Substitutions in a minibinder against Actinomycetes ribonuclease H

The target is ribonuclease H from Actinomycetes, or possibly one domain of it.

Target sequence: MITVSTDGSCLKNPGGAIGWAWVNHAGPSMSGGEISGTNQIAELRALLEAVIAHPGSEALLIESDSQYAIKCASEWLPGWKRRGWKTASGGAVQNLELVQGIDRAITERSGPVRFRWVRGHVGNYFNEMADKLAGEAARAVAAAPEPAAPWRGSESPSPQTRPKGLEPEPDLTLF

Starting binder sequence: MKFKSQDEFLKWFEENIYPYLPKGEEGKEIEAAYEDLVELEYSKEKQEKYFQKLKRLVKKFLEKLKQ

All structures and binding effects described here are predicted by computation and have not been measured in a laboratory.

Step 1 combines E15K and K55Y in the binder, and the variant is predicted to bind more weakly. In the starting design, E15 rests against target W117 and its backbone hydrogen-bonds to target R119, while K55 forms a salt bridge with target D171 and hydrogen-bonds to the backbone of D171 and T173. The variant cannot be placed reliably, so its contacts are unknown. Lysine may be unwelcome beside the positive R119, but the two effects cannot be separated. The starting sequence remains the working design.

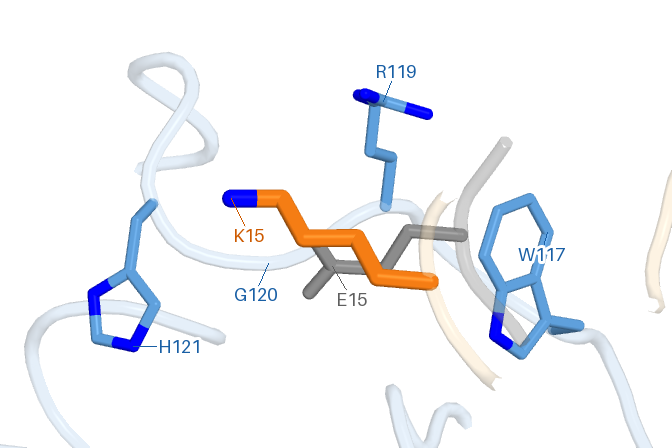
E15K near target W117, R119, G120 and H121, with the old side chain in gray, the new one in orange and target residues in blue. In every panel, a dashed line is a polar contact in that particular model; the description keeps to bonds found in a majority of the models.

Step 2 pairs E15K with V58T and is also predicted to diminish binding. Binder V58, in helix 3, has no consistent target contact, and the variant's position is uncertain. The charge reversal at 15 is again a suspect, although a polar threonine could also unsettle the binder's own packing. Neither substitution is kept.

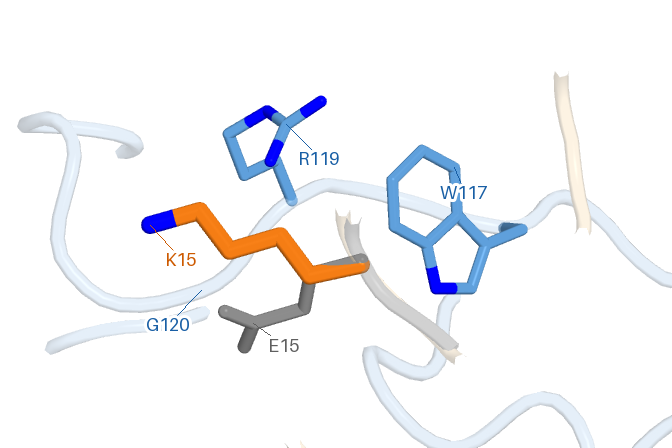
E15K with target W117, R119 and G120, the variant overlaid on the earlier design's pose.

Step 3, E14Q, leaves the binder less likely to bind, by the model. E14, in helix 1, lies against target Q67. Glutamine preserves its size and removes its charge, which suggests that the charge matters, but no dependable complex emerges to show why. E14 stays.

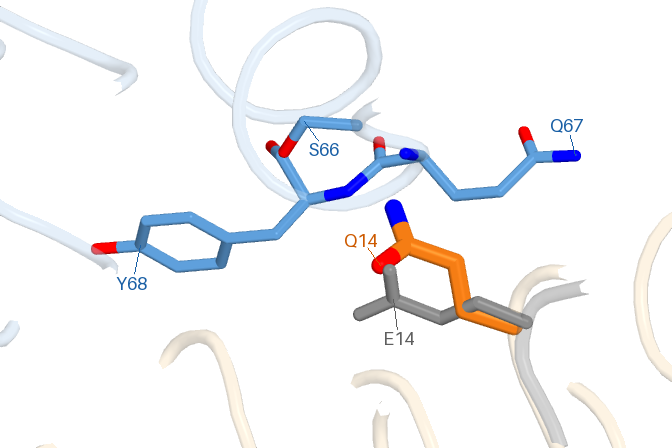
E14Q with target S66, Q67 and Y68, the variant superimposed on the earlier design's pose.

In step 4, E35F is inferior by the score. E35, in binder helix 2, packs against target W76. An aromatic ring might seem a natural partner for tryptophan, yet the variant has no well-defined placement. The site may favor a flexible, polar side chain over a rigid ring, and glutamate is retained.

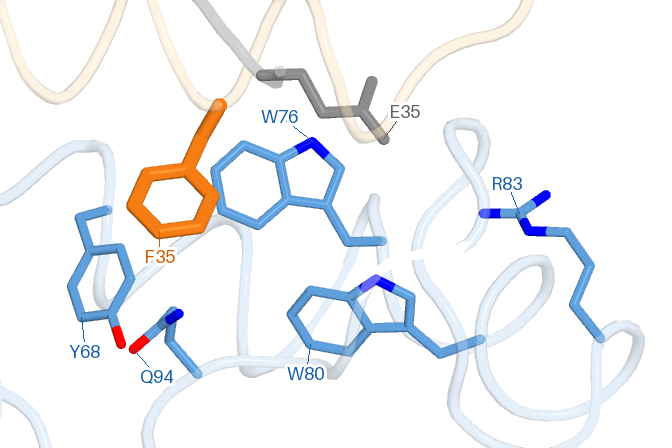
E35F with target Y68, W76, W80, R83 and Q94.

Step 5 introduces Q6Y with E15K, and the pair is predicted to bind more weakly. Binder Q6, in helix 1, only grazes target P170 and L172, and the model cannot say where tyrosine would sit. Since E15K again comes with it, little can be concluded about tyrosine itself. Both are dropped.

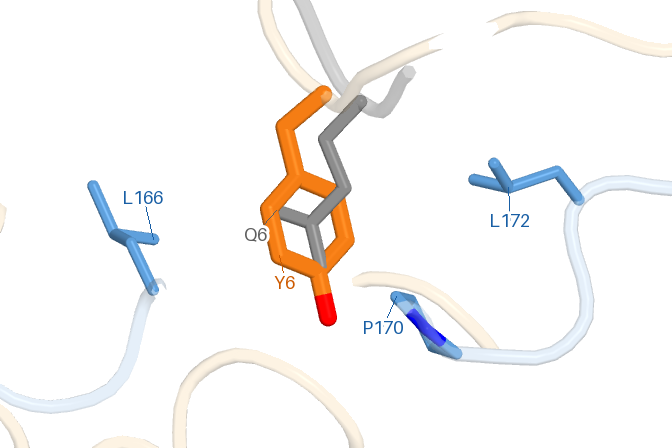
Q6Y with target L166, P170 and L172, the variant overlaid on the earlier design's pose.

Step 6, E48D, leaves predicted binding about the same. E48, in binder helix 3, leans on target P170, and aspartate offers the same charge with a shorter reach. The variant's placement is doubtful, so it is unclear whether that contact survives. The working design is unchanged.

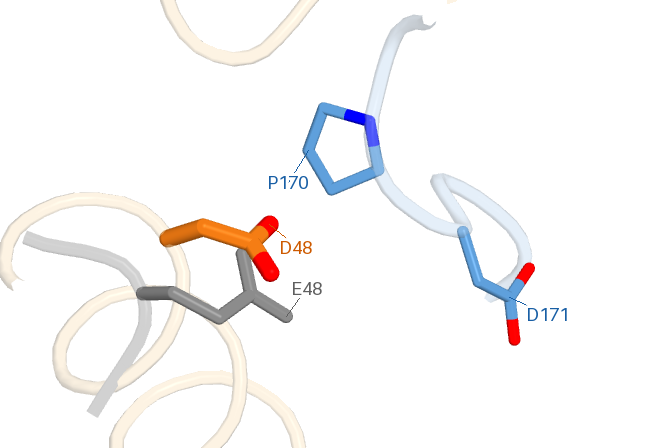
E48D with target P170 and D171.

Step 7 makes E39L and E48G, with no appreciable change by the score. Like glutamate, binder L39 lies against target W76, W80 and T87 and shares a backbone hydrogen bond with target Q94, which suggests that bulk matters more than charge here. G48 gives up the contact with target P170. Elsewhere, binder K59 gains a contact with target L174, and binder Q52 loses its hydrogen bond to the target D171 backbone. The pair is not adopted.

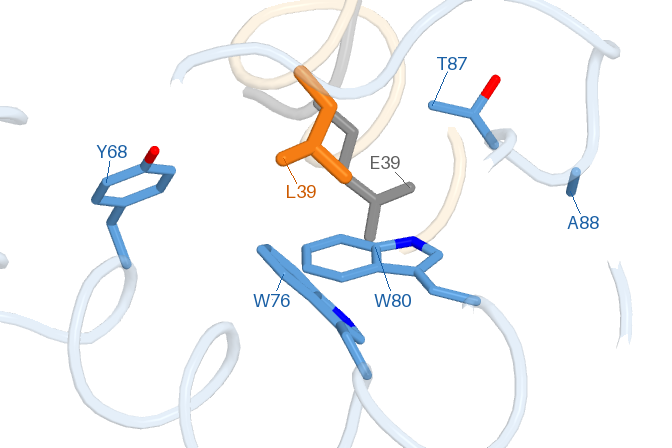
E39L with target Y68, W76, W80, T87 and A88.

In step 8, S43K is predicted to diminish binding. S43 lies in the binder loop before helix 3 and makes no lasting target contact, and the variant is not placed with any certainty. The contacts do not explain this result. Serine stays.

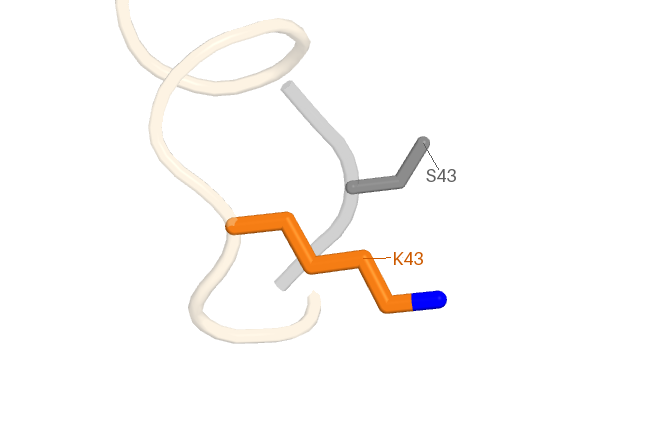
S43K, with no target residue near enough to be drawn.

Step 9, F51L, makes the design less likely to bind, by the model. F51, in binder helix 3, packs against L172 in the target's C-terminal stretch. Leucine is hydrophobic too, but it is smaller and lacks the flat ring, so it may cover L172 less well. No trustworthy complex is available to check this, and F51 is retained.

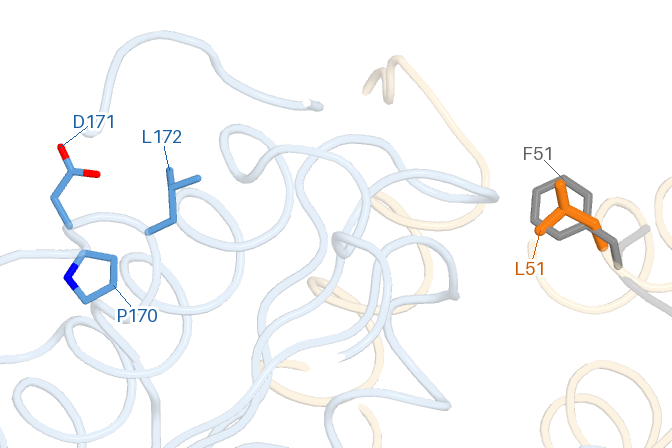
F51L with target P170, D171 and L172.

Step 10 combines Q6I and L40A, and the variant is predicted to bind far more tightly. Binder I6 brushes target L172, whereas glutamine brushed both L172 and P170. In the loop after binder helix 2, A40 gives up the light contacts that leucine made with target T87, A92 and Q94. Binder F3 gains packing against target L172, while binder Q52 loses its hydrogen bond to the target D171 backbone. A more hydrophobic setting for L172 may help, as may a less bulky loop, but these small shifts hardly account for so large a gain, and neither substitution can be credited alone. Both enter the working design.

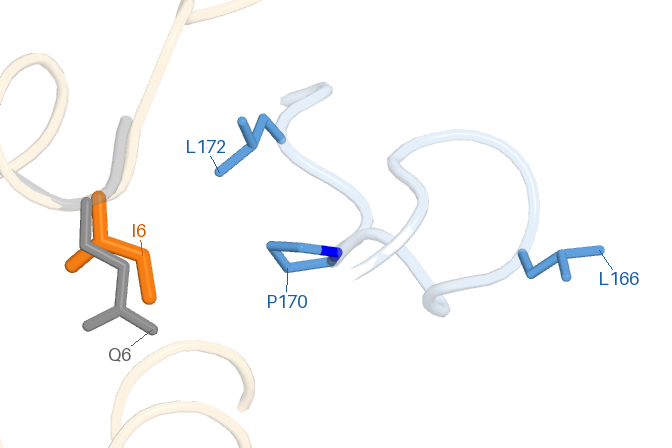
Q6I with target L166, P170 and L172.

In step 11, D36E is about as likely to bind as the new working design, by the model. D36, in binder helix 2, hydrogen-bonds to target S89, whereas the longer glutamate simply rests against it. That hydrogen bond therefore seems dispensable when a similar side chain takes its place. D36 remains.

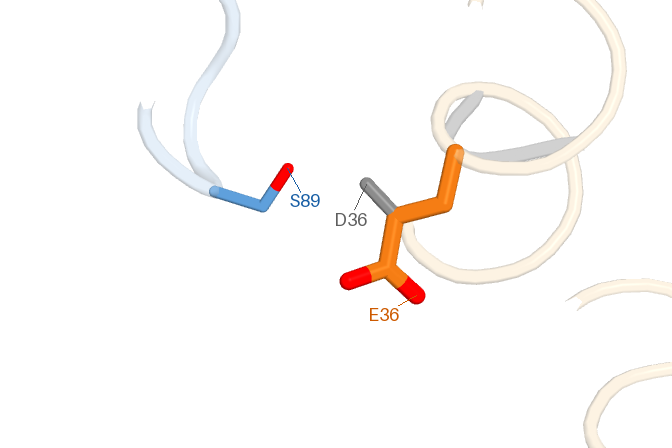
D36E with target S89.

Step 12 joins Y34K and E39G, which together are predicted to diminish binding sharply. In the working design, binder Y34 packs against target W76 and hydrogen-bonds to the backbone of target Y68. Binder E39 lies against target W80, T87 and Q94 and hydrogen-bonds to the Q94 backbone. The variant has no reliable placement. Losing a ring and a whole side chain probably strips much of the packing from this face, and glycine may also weaken helix 2, though each one's share is unknown. Both are discarded.

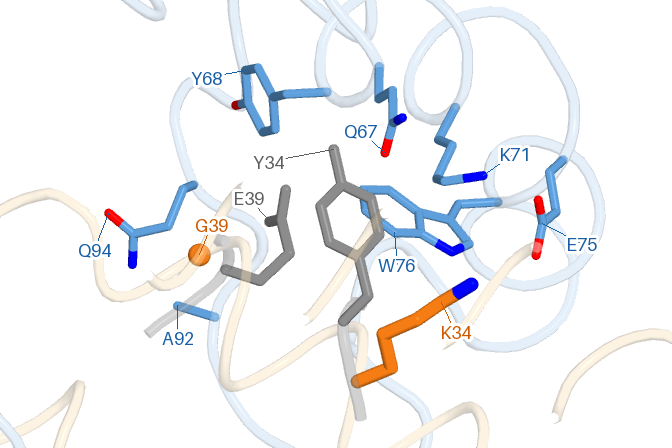
E39G and Y34K with target Q67, Y68, K71, E75, W76, A92 and Q94.

Step 13, E15K with K55F, is far inferior by the score. Before the change, the binder's E15 backbone hydrogen-bonds to target R119, and its K55 touches target L174 while keeping its polar links to D171 and T173. The new contacts cannot be established. Predicted binding has fallen with E15K alongside each different partner, which points toward that charge reversal, but a ring at 55 could contribute too. The working design stands.

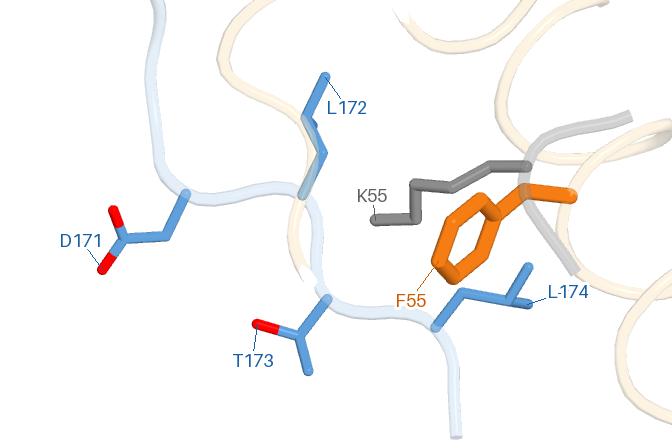
K55F with target D171, L172, T173 and L174.

Step 14 applies E31Q and E48D, and the variant is predicted to bind much more weakly. Binder E31, in helix 2, sits close to the like-charged target E75, so neutralizing it might be expected to help, and binder E48 still rests on target P170. E48D alone made little difference in step 6, which casts suspicion on E31Q, although that test used the starting design. With the variant's position unresolved, the contacts offer no explanation. Neither substitution is kept.

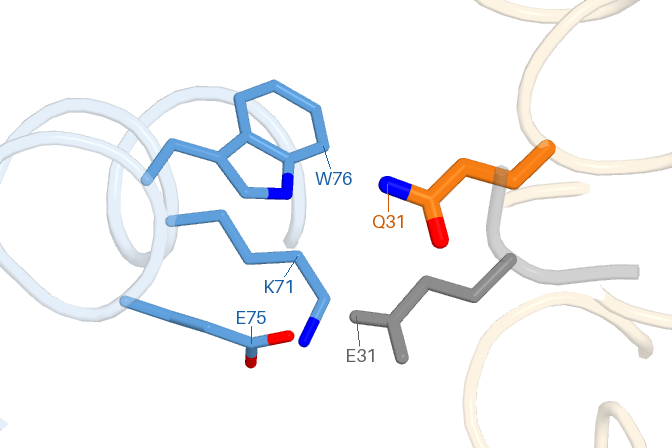
E31Q with target K71, E75 and W76.

Step 15, K55A, is predicted to boost binding. Alanine gives up lysine's salt bridge to target D171 and its hydrogen bonds to the D171 and T173 backbone, keeping only a faint contact with target L174. Meanwhile, binder M1 gains packing against target F175, I6 against L172 and E15 against R119, while binder F3 loses its packing against L172. A small, helix-favoring residue may let the target's tail settle better, and exposed salt bridges often contribute little because water competes for both charges. The loss of these polar links alone is thus unlikely to explain steps 1 and 13. K55A joins the working design.

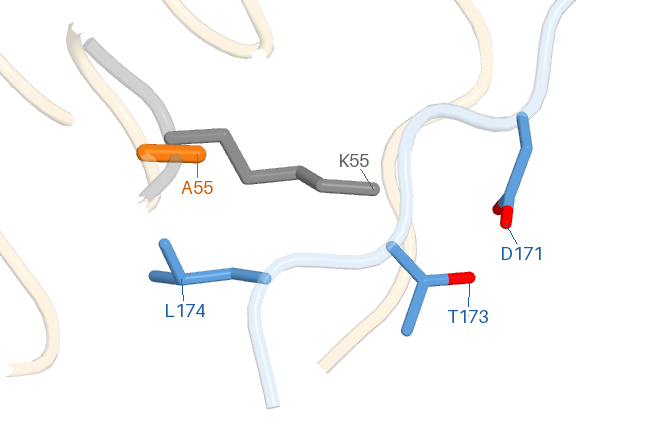
K55A with target D171, T173 and L174.

The best design overall carries Q6I, L40A and K55A. It is predicted to bind far more tightly than the starting design, and its interface is modelled with confidence.

Final binder sequence: MKFKSIDEFLKWFEENIYPYLPKGEEGKEIEAAYEDLVEAEYSKEKQEKYFQKLARLVKKFLEKLKQ

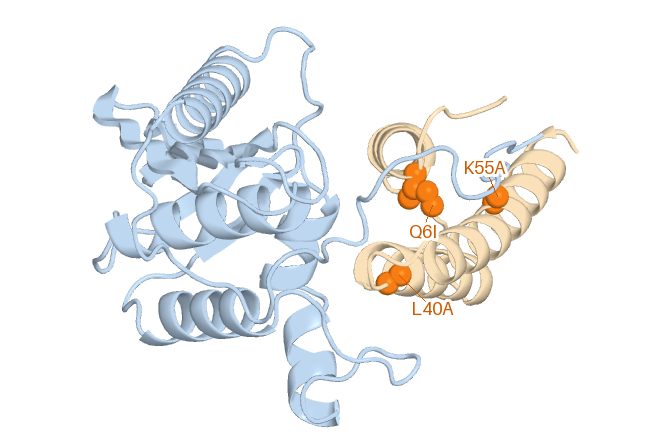
The whole final complex, with the target in pale blue, the binder in pale orange and the side chains that differ from the start as orange spheres.

The predictions favor a binder that gives the target's C-terminal tail a hydrophobic surface. Binder I6 and F51 meet target L172; binder F3, W12 and V58 meet L174; and binder M1, K59 and L62 meet F175. The backbones of M1 and F3 also hydrogen-bond to this tail. Phenylalanine is preferred over leucine at 51, and alanine over lysine at 55. Isoleucine at 6 and alanine at 40 are favored as a pair.

Against target Y68, W76 and W80, the models use binder Y34, E35, V38 and E39. They favor tyrosine at 34 together with a substantial side chain at 39, where leucine makes much the same contacts as glutamate. On helix 1, they favor keeping E14 beside target Q67 and E15 beside target W117 and R119. Binder D7, K11, Y18 and P19 also contact the target but were never varied, while positions 36 and 48 appear fairly tolerant.

The predictions argue against E14Q, E35F, S43K and F51L individually, and against the pairs Y34K with E39G and E31Q with E48D. They also disfavor every combination tried with E15K, including those with an aromatic residue at 6 or 55.